User: Which surface does this antibody Fv cover on its target, the C-terminal part of a possible streptomycin 6-kinase from Actinomycetes?

Target: MIDPKPYVGDPTYDVLQHMLDHVDRLAADPVGFASRIAGLLGLDRERLRLWLFARCVEGSIDQPRLWHIAAMLHL

Starting design: VH: QVQLVQSGAEVKKPGASVKVSCETSGYTFTNYAISWVRQAPGHGLEWMGWIRPLIRFTNYAQKLQGRVTMTTDTSTSTAYMELRSLRSDDTAVYYCARVDFPNIKDSYWGQGTLVTVSS VL: DIQMTQSPSSVSASVGDRVTITCRASQGISNYLAWFQHKPGKAPKLLIYAASNLASGVPSRFSGSGSGTDFTLTISSLQPEDFATYYCQQGYDPRSTFGQGTRLEIK

Predicted starting complex, target first:
Amino acid sequence: MIDPKPYVGDPTYDVLQHMLDHVDRLAADPVGFASRIAGLLGLDRERLRLWLFARCVEGSIDQPRLWHIAAMLHL
Amino acid sequence: QVQLVQSGAEVKKPGASVKVSCETSGYTFTNYAISWVRQAPGHGLEWMGWIRPLIRFTNYAQKLQGRVTMTTDTSTSTAYMELRSLRSDDTAVYYCARVDFPNIKDSYWGQGTLVTVSS
Amino acid sequence: DIQMTQSPSSVSASVGDRVTITCRASQGISNYLAWFQHKPGKAPKLLIYAASNLASGVPSRFSGSGSGTDFTLTISSLQPEDFATYYCQQGYDPRSTFGQGTRLEIK
């Protein structure tokens, strides 16, 4: 029952990269940013939020700010 | 309902390794981190590390770096903690827990696994 | 790693007493602080999360306060079942840490 990991070429993957490339915008309202993009592109909101959270946790090793963004996304 | 069930007690000699299992049920395994915590007799709780199964991402306590490995098997919803090069001061009760980060909002714990390291 | 220092190491108190336990972080951790209760032979139990939020099913006599580096757990009227060791844990850093614990004993 586990959603597959987004891969290169998957629209979810590209959107995750885009959001992570715009950390200031993401930090301002991570849930709102993700929800708006999911709506515009017809992506599953829960899947996008889950993977965005996971990517922020992983990226926090190199960018401590992402840990706190992950906290705002944490269900 | 969330359950974490750990493997049974183990007796080991110094220099050996131990691998404790933690089988989970009642929730989506990949959505939450699994933490490992131990308590030696007469001591406080010691955080050992955690693993996030979705991305197989680990964080270990600094003093255990190089001796501990945490893994998961998503097909069985099971987490594992392996501690190598055992010493007598590794004698402890080992817990797995769903204590997720950054927001510790809930906690669910296994029953504990006693590991005894003696000659 | 962020060091968590609890005070006191042990406290002796009577049923009905107000008990206060403190936890100090070696750097600012915002409100990323949880309190746990631990009794021998049982798994630890979450009492407080995000410094001040009462966890589900925890009696209202428990409360938490603080932000930054200094945090307090208060039991407003001690009950017999509250004899335990209490731990703070920080989640501010991916390498989480516990305080050394505060043992609460009956007088």
């Amino acid at each position: 029952m586990i959603d597959p990991k987004p891969y290169v070429g998957d629209p979810t993957y590209d959107v995750l990269q885009h959001m992570l490339d715009h950390v200031d915008r993401l930090a301002a309202d991570p849930v709102g940013f993700a929800s708006r993009i999911a709506g515009l592109l017809g992506l599953d909101r829960e899947r996008l939020r889950l993977w965005l959270f996971a990517r922020c946790v992983e990226g926090s090793i190199d960018q401590p700010r992402l840990w706190h963004i992950a906290a705002m996304l944490h269900l | 309902q969330v359950q974490l069930v750990q493997s049974g007690a183990e007796v080991k000699k110094p220099g050996a390794s131990v691998k404790v299992s933690c089988e989970t049920s009642g929730y989506t395994f990949t959505n939450y981190a699994i933490s490992w915590v131990r308590q030696a007799p007469g001591h406080g709780l010691e955080w050992m590390g955690w693993i996030r199964p979705l991305i197989r991402f680990t964080n270990y306590a600094q003093k255990l770096q190089g001796r501990v490995t945490m893994t998961t098997d998503t097909s069985t919803s099971t987490a594992y903690m392996e501690l190598r090069s055992l010493r007598s001061d590794d004698t402890a009760v080992y817990y797995c827990a769903r204590v997720d980060f950054p927001n510790i909002k809930d906690s669910y714990w296994g029953q504990g696994t006693l590991v005894t390291v003696s000659s | 790693d962020i060091q968590m220092t609890q005070s006191p190491s042990s406290v002796s108190a009577s049923v009905g007493d107000r008990v206060t336990i403190t936890c100090r972080a070696s750097q600012g951790i915002s409100n990323y602080l949880a309190w746990f209760q631990h009794k021998p032979g049982k798994a630890p139990k979450l009492l407080i999360y995000a410094a001040s939020n009462l966890a589900s099913g925890v009696p209202s006599r428990f409360s938490g306060s603080g932000s930054g580096t200094d945090f307090t757990l208060t039991i407003s009227s001690l009950q017999p079942e509250d004899f335990a060791t209490y731990y703070c844990q920080q989640g501010y850093d991916p390498r989480s840490t516990f305080g050394q614990g505060t043992r609460l004993e009956i007088k």

Model: It covers a largely hydrophobic, helical face around Phe53, Val57, Trp67 and Ala71, plus loop residues Ile2 and His74. All structures and outcomes here are computed, not measured. Numbering is sequential along each chain; residues without a chain label are the target's.

User: Can heavy-chain aspartate 100 to glutamine with proline 102 to methionine be regarded as beneficial?

Model: The aspartate hydrogen-bonds to His74; the proline touches Phe53, Trp67, Ala70, Ala71 and His74. The pair is predicted to be highly detrimental, so the start remains the baseline. No reliable pose emerges to explain why.

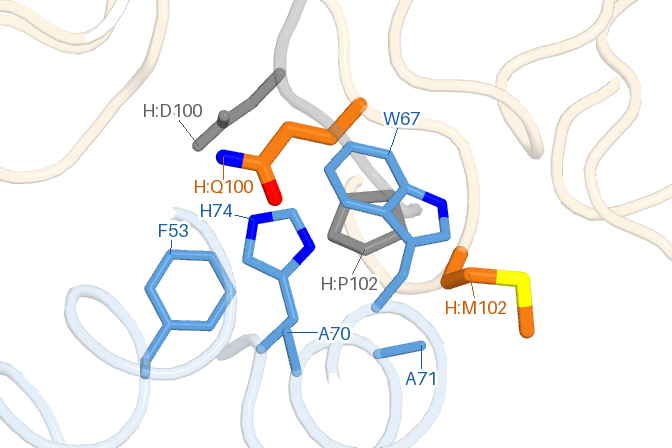
Heavy-chain aspartate 100 to glutamine and proline 102 to methionine are overlaid on the earlier pose, old side chains gray, new ones orange, and target residues including Trp67 and His74 blue. Only one of the repeated predictions is pictured each time, with dashes for its possible hydrogen bonds; some don't hold up in repeat predictions, and the text doesn't count them.

User: After heavy-chain threonine 30 to glutamine and arginine 52 to tyrosine, how well does it bind?

Model: The threonine touches Ile2, the arginine Phe53. Predicted binding is better, making this the baseline. Glutamine has no steady contact, while tyrosine spans Phe53, Ala54 and Val57. A ring plausibly suits that nonpolar patch better than a charge, though neither substitution is isolated.

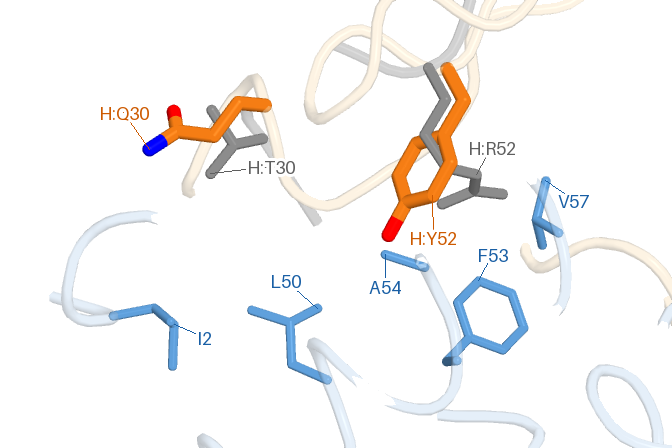
Heavy-chain threonine 30 to glutamine and arginine 52 to tyrosine appear with Ile2, Phe53 and Val57.

User: What is expected from heavy-chain leucine 54 to tryptophan with light-chain tyrosine 92 to leucine?

Model: The original leucine meets Leu50 and Trp51; the tyrosine rests against His68, its backbone hydrogen-bonding to Trp67. Greatly diminished binding is expected, and the baseline stays. Without a dependable pose, the cause is unclear.

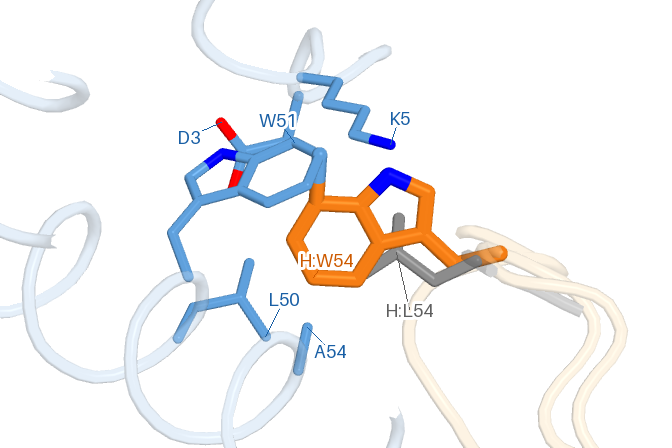
Heavy-chain leucine 54 to tryptophan is shown with Leu50 and Trp51.

User: Does heavy-chain lysine 105 to arginine with light-chain tyrosine 32 to leucine cost anything?

Model: The lysine touches His74; the tyrosine contacts Ala71 and hydrogen-bonds to His68. Modelled binding holds, and neither substitution is kept. Arginine adds hydrogen bonds to His74 while leucine loses His68, so the effects may cancel.

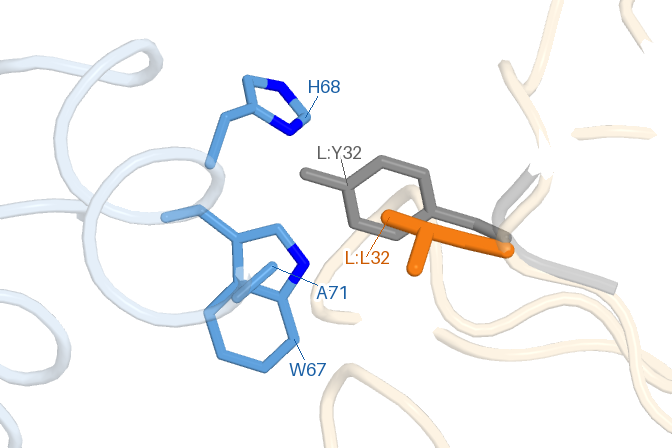
Light-chain tyrosine 32 to leucine appears with His68 and Ala71.

User: Does the design with heavy-chain aspartate 100 to asparagine and light-chain serine 96 to leucine bind less well than the baseline?

Model: The aspartate touches His74; the serine has no steady partner. Predicted binding is about equal, and the baseline stands. Asparagine loses His74 and leucine only grazes Trp67, suggesting both contacts are minor.

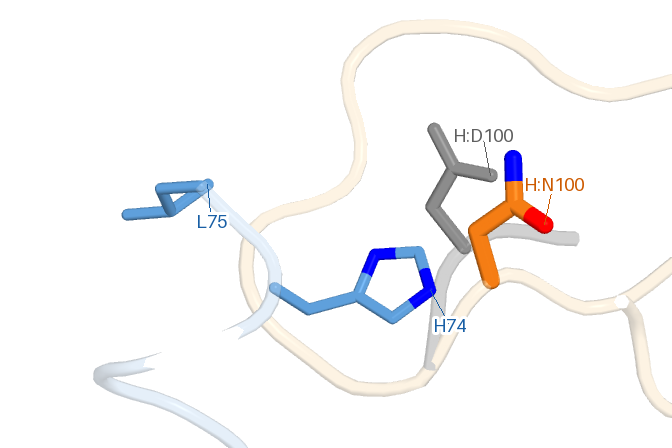
Heavy-chain aspartate 100 to asparagine is drawn with His74 and Leu75.

User: Is heavy-chain tyrosine 52 to asparagine with proline 102 to alanine beneficial?

Model: The tyrosine covers Phe53, Ala54 and Val57; the proline covers Phe53, Trp67, Ala70 and Ala71. The pair is predicted to be very harmful and is dropped. The pose is uncertain, but smaller side chains may leave the hydrophobic center underfilled.

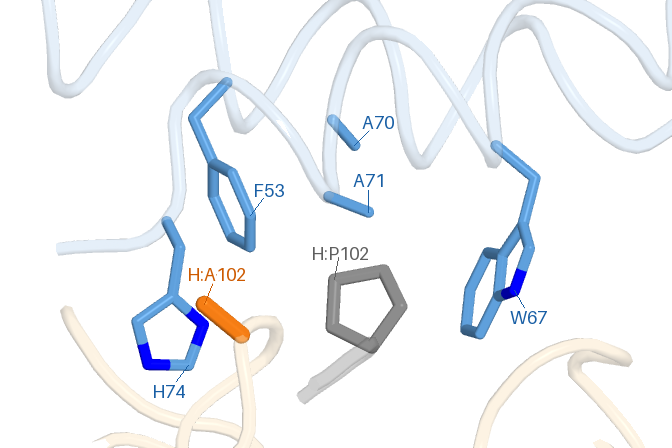
Heavy-chain proline 102 to alanine is overlaid on the earlier pose with Phe53 and Trp67.

User: After light-chain proline 94 to lysine, how well does it bind?

Model: The proline lies against Trp67. Binding is predicted to weaken, so proline stays. Lysine also touches Trp67, so contacts do not explain this; proline's rigidity may shape the loop.

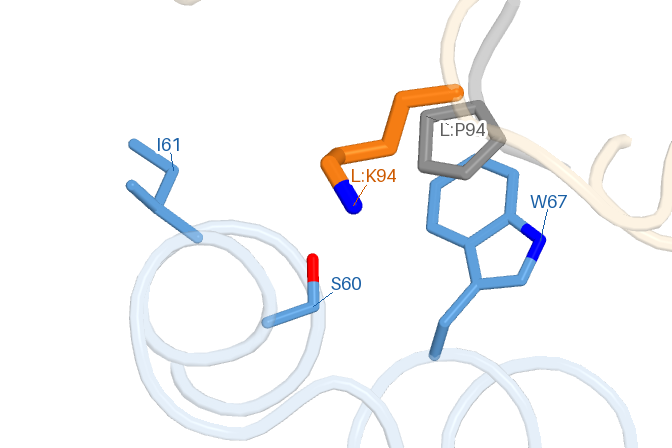
Light-chain proline 94 to lysine appears with Ile61 and Trp67.

User: What is expected from heavy-chain proline 102 to leucine with light-chain proline 94 to phenylalanine?

Model: Both prolines touch Trp67, the first also Phe53, Ala70 and Ala71. Much weaker binding is expected, so both remain. No trustworthy pose results; extra bulk or looser loops could be responsible.

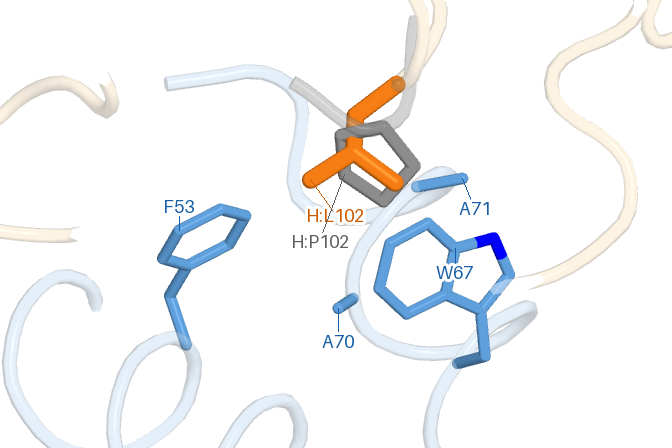
Heavy-chain proline 102 to leucine is shown with Phe53, Trp67 and Ala70.

User: Does light-chain tyrosine 92 to lysine cost anything?

Model: The tyrosine contacts His68 and, through its backbone, Trp67. The predicted cost is large, so tyrosine stays. The pose is unresolved, but since lysine has the same backbone groups, the ring probably matters.

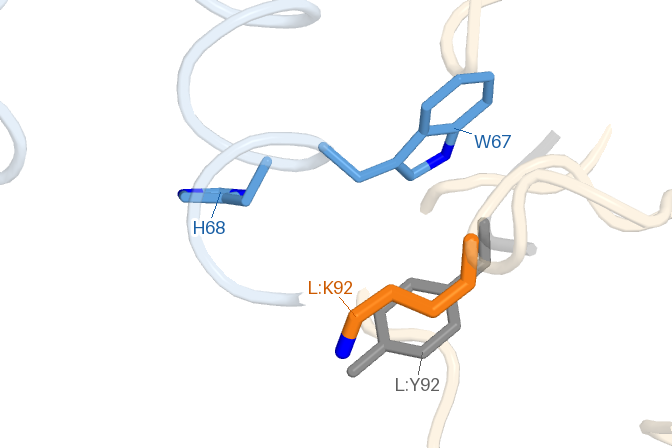
Light-chain tyrosine 92 to lysine appears with Trp67 and His68.

User: With heavy-chain tyrosine 52 to phenylalanine and light-chain tyrosine 32 to phenylalanine, does it bind less well?

Model: The first covers Phe53, Ala54 and Val57; the second meets Ala71 and hydrogen-bonds to His68. It is predicted to bind about as well, leaving the baseline unchanged. Packing survives without that hydrogen bond, so both hydroxyls seem dispensable.

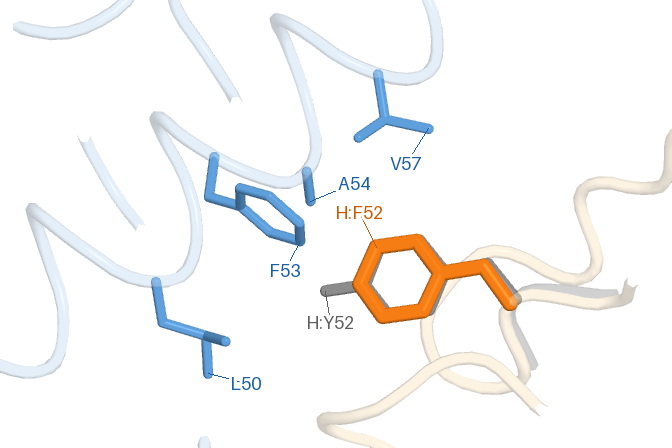
Heavy-chain tyrosine 52 to phenylalanine is drawn with Phe53, Ala54 and Val57.

User: Can heavy-chain asparagine 103 to proline with light-chain proline 94 to arginine be considered beneficial?

Model: The old residues touch His74 and Trp67, respectively. The pair is computed to be detrimental and is discarded. The new proline brushes Ala71 and His74, arginine reaches Ile61 and Trp67, and heavy-chain Pro102 loses Ala70. Either loop may be distorted.

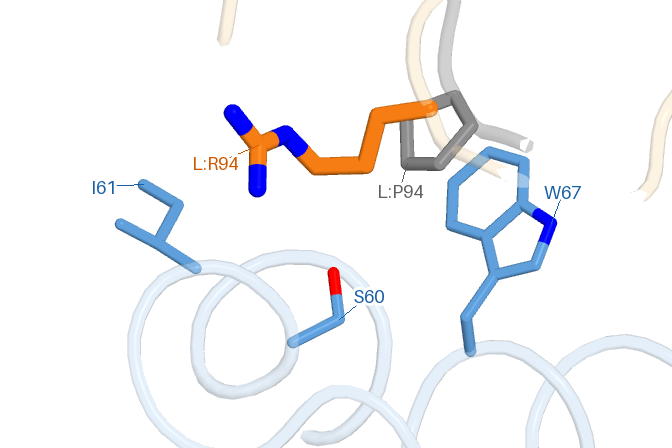
Light-chain proline 94 to arginine appears with Ile61 and Trp67.

User: After heavy-chain asparagine 31 to proline, how well does it bind?

Model: The asparagine touches Leu50. Predicted binding improves, and this becomes the baseline. Proline meets Ile2 instead, as does heavy-chain Thr28, perhaps because a stiffer loop presents both to that nonpolar side chain.

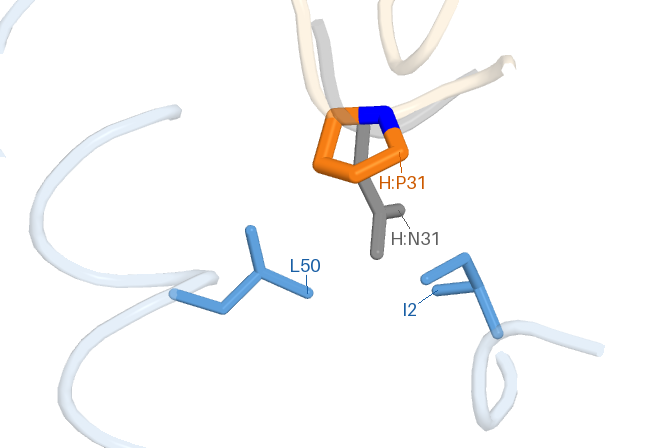
Heavy-chain asparagine 31 to proline is shown with Ile2 and Leu50.

User: What is expected from heavy-chain tyrosine 52 to tryptophan with light-chain proline 94 to isoleucine?

Model: The tyrosine spans Phe53, Ala54 and Val57; the proline meets Trp67. Expected binding falls sharply, so the baseline stays. Those contacts persist, but heavy-chain Thr28, Trp50 and Leu54 lose the target's Ile2, Val57 and Leu50, respectively. The larger ring may displace neighbors, though losing proline could also contribute.

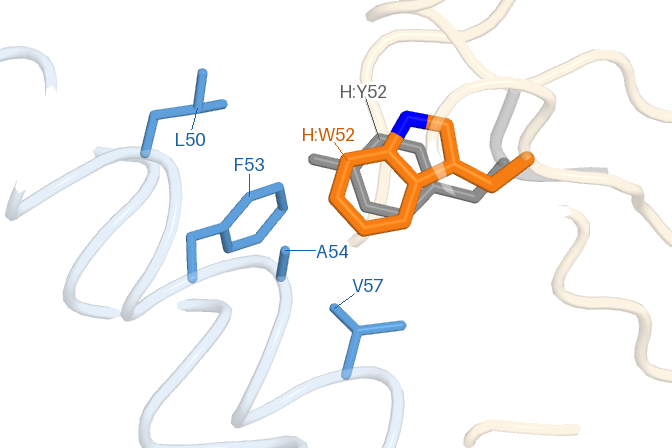
Heavy-chain tyrosine 52 to tryptophan appears with Leu50, Phe53 and Val57.

User: Does heavy-chain proline 102 to valine with light-chain proline 94 to isoleucine cost anything?

Model: Both prolines contact Trp67, the first also Ala70 and Ala71. Much predicted binding is lost, and neither substitution is kept. Contacts persist and valine even adds Phe53, so loop shape is a likelier explanation.

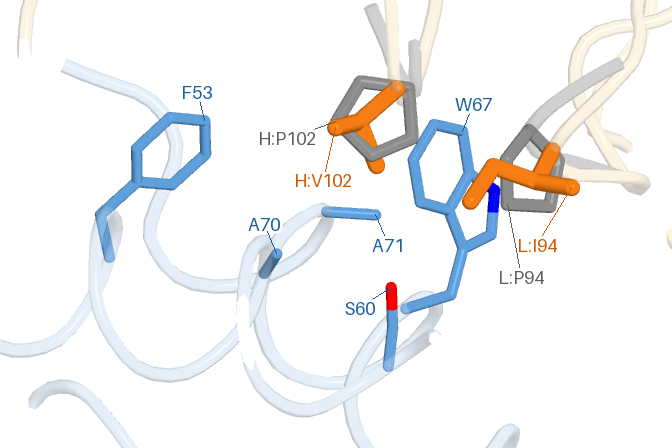
Heavy-chain proline 102 to valine and light-chain proline 94 to isoleucine are drawn with Phe53 and Trp67.

User: With heavy-chain aspartate 100 to glutamate and asparagine 103 to phenylalanine, does it bind less well?

Model: The aspartate touches His74; the asparagine skims Ala71 and His74. Modelled binding is similar, so the baseline stands. Glutamate grazes His74 while phenylalanine meets Ala71 and Leu75, suggesting a tolerant edge.

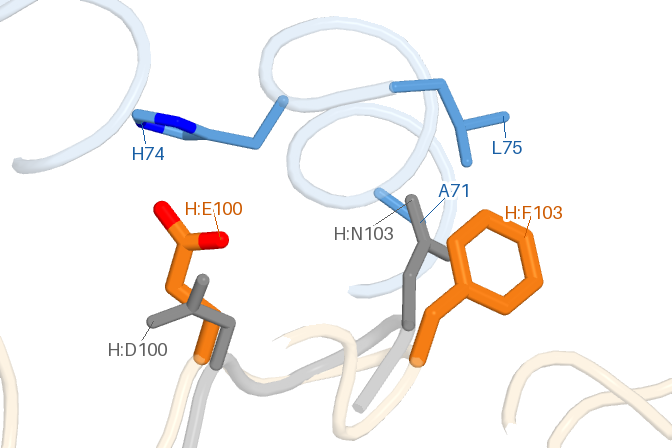
Heavy-chain aspartate 100 to glutamate and asparagine 103 to phenylalanine appear with Ala71, His74 and Leu75.

User: Is heavy-chain phenylalanine 57 to tryptophan with light-chain glycine 91 to threonine beneficial?

Model: The phenylalanine touches Val57 and Ile61; the glycine's backbone hydrogen-bonds to Trp67. The pair is predicted to be beneficial and joins the baseline. Threonine keeps that bond, while tryptophan adds Trp67 and a hydrogen bond to Val57's backbone. Heavy-chain Phe101 gains the target's Phe53 and Val57. Fuller packing may explain it, with neither substitution isolated.

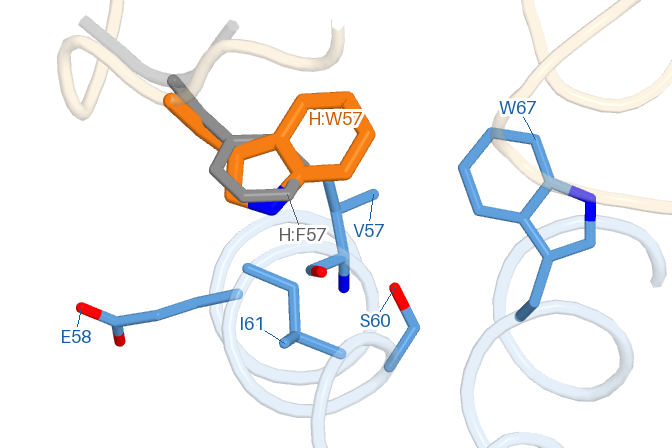
Heavy-chain phenylalanine 57 to tryptophan is shown with the target's Val57, Ile61 and Trp67.

User: After heavy-chain asparagine 103 to isoleucine and light-chain aspartate 93 to arginine, how well does it bind?

Model: The asparagine only brushes Ala71, the aspartate Trp67. Predicted binding is better, and both substitutions are kept. Isoleucine rests on His74 and arginine just grazes Trp67; light-chain Pro94 gains Ile61, while heavy-chain Trp57 loses its hydrogen bond. Either added packing or altered charge could help.

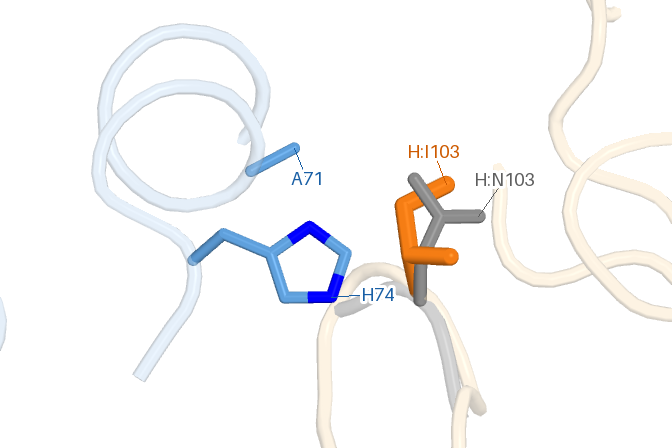
Heavy-chain asparagine 103 to isoleucine appears with Ala71 and His74.

User: Which design is best overall?

Model: That last one, predicted to bind far better than the start: VH: QVQLVQSGAEVKKPGASVKVSCETSGYTFQPYAISWVRQAPGHGLEWMGWIYPLIRWTNYAQKLQGRVTMTTDTSTSTAYMELRSLRSDDTAVYYCARVDFPIIKDSYWGQGTLVTVSS VL: DIQMTQSPSSVSASVGDRVTITCRASQGISNYLAWFQHKPGKAPKLLIYAASNLASGVPSRFSGSGSGTDFTLTISSLQPEDFATYYCQQTYRPRSTFGQGTRLEIK

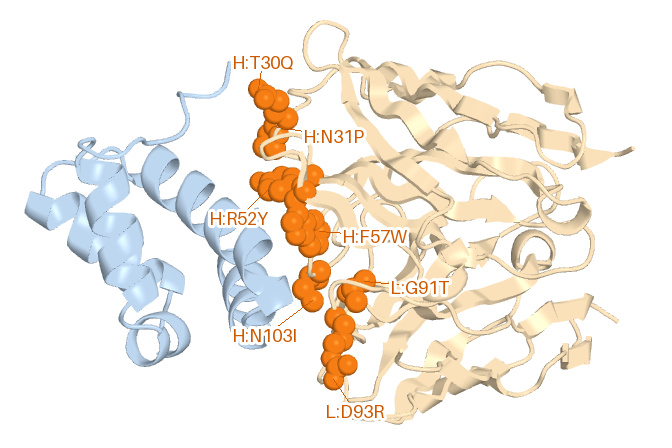
The final complex shows the target pale blue, the binder pale orange, and side chains differing from the start as orange spheres.

User: What does this target want from a binder?

Model: The predictions favor aromatic cover across Phe53, Val57, Ile61 and Trp67, from heavy-chain tyrosine or phenylalanine at 52, tryptophan at 57 and the unvaried phenylalanine at 101. Around Trp67 and His68, they favor heavy-chain Pro102, light-chain Pro94 and light-chain Tyr92. At the edges, heavy-chain Pro31 suits Ile2, and heavy-chain Ile103 is favored together with light-chain Arg93.

They argue against lysine at light-chain 92 or 94 and, less certainly, asparagine or tryptophan at heavy-chain 52. Every design replacing either proline beside Trp67 fares worse, even when contacts survive, though heavy-chain Pro102 is never changed alone.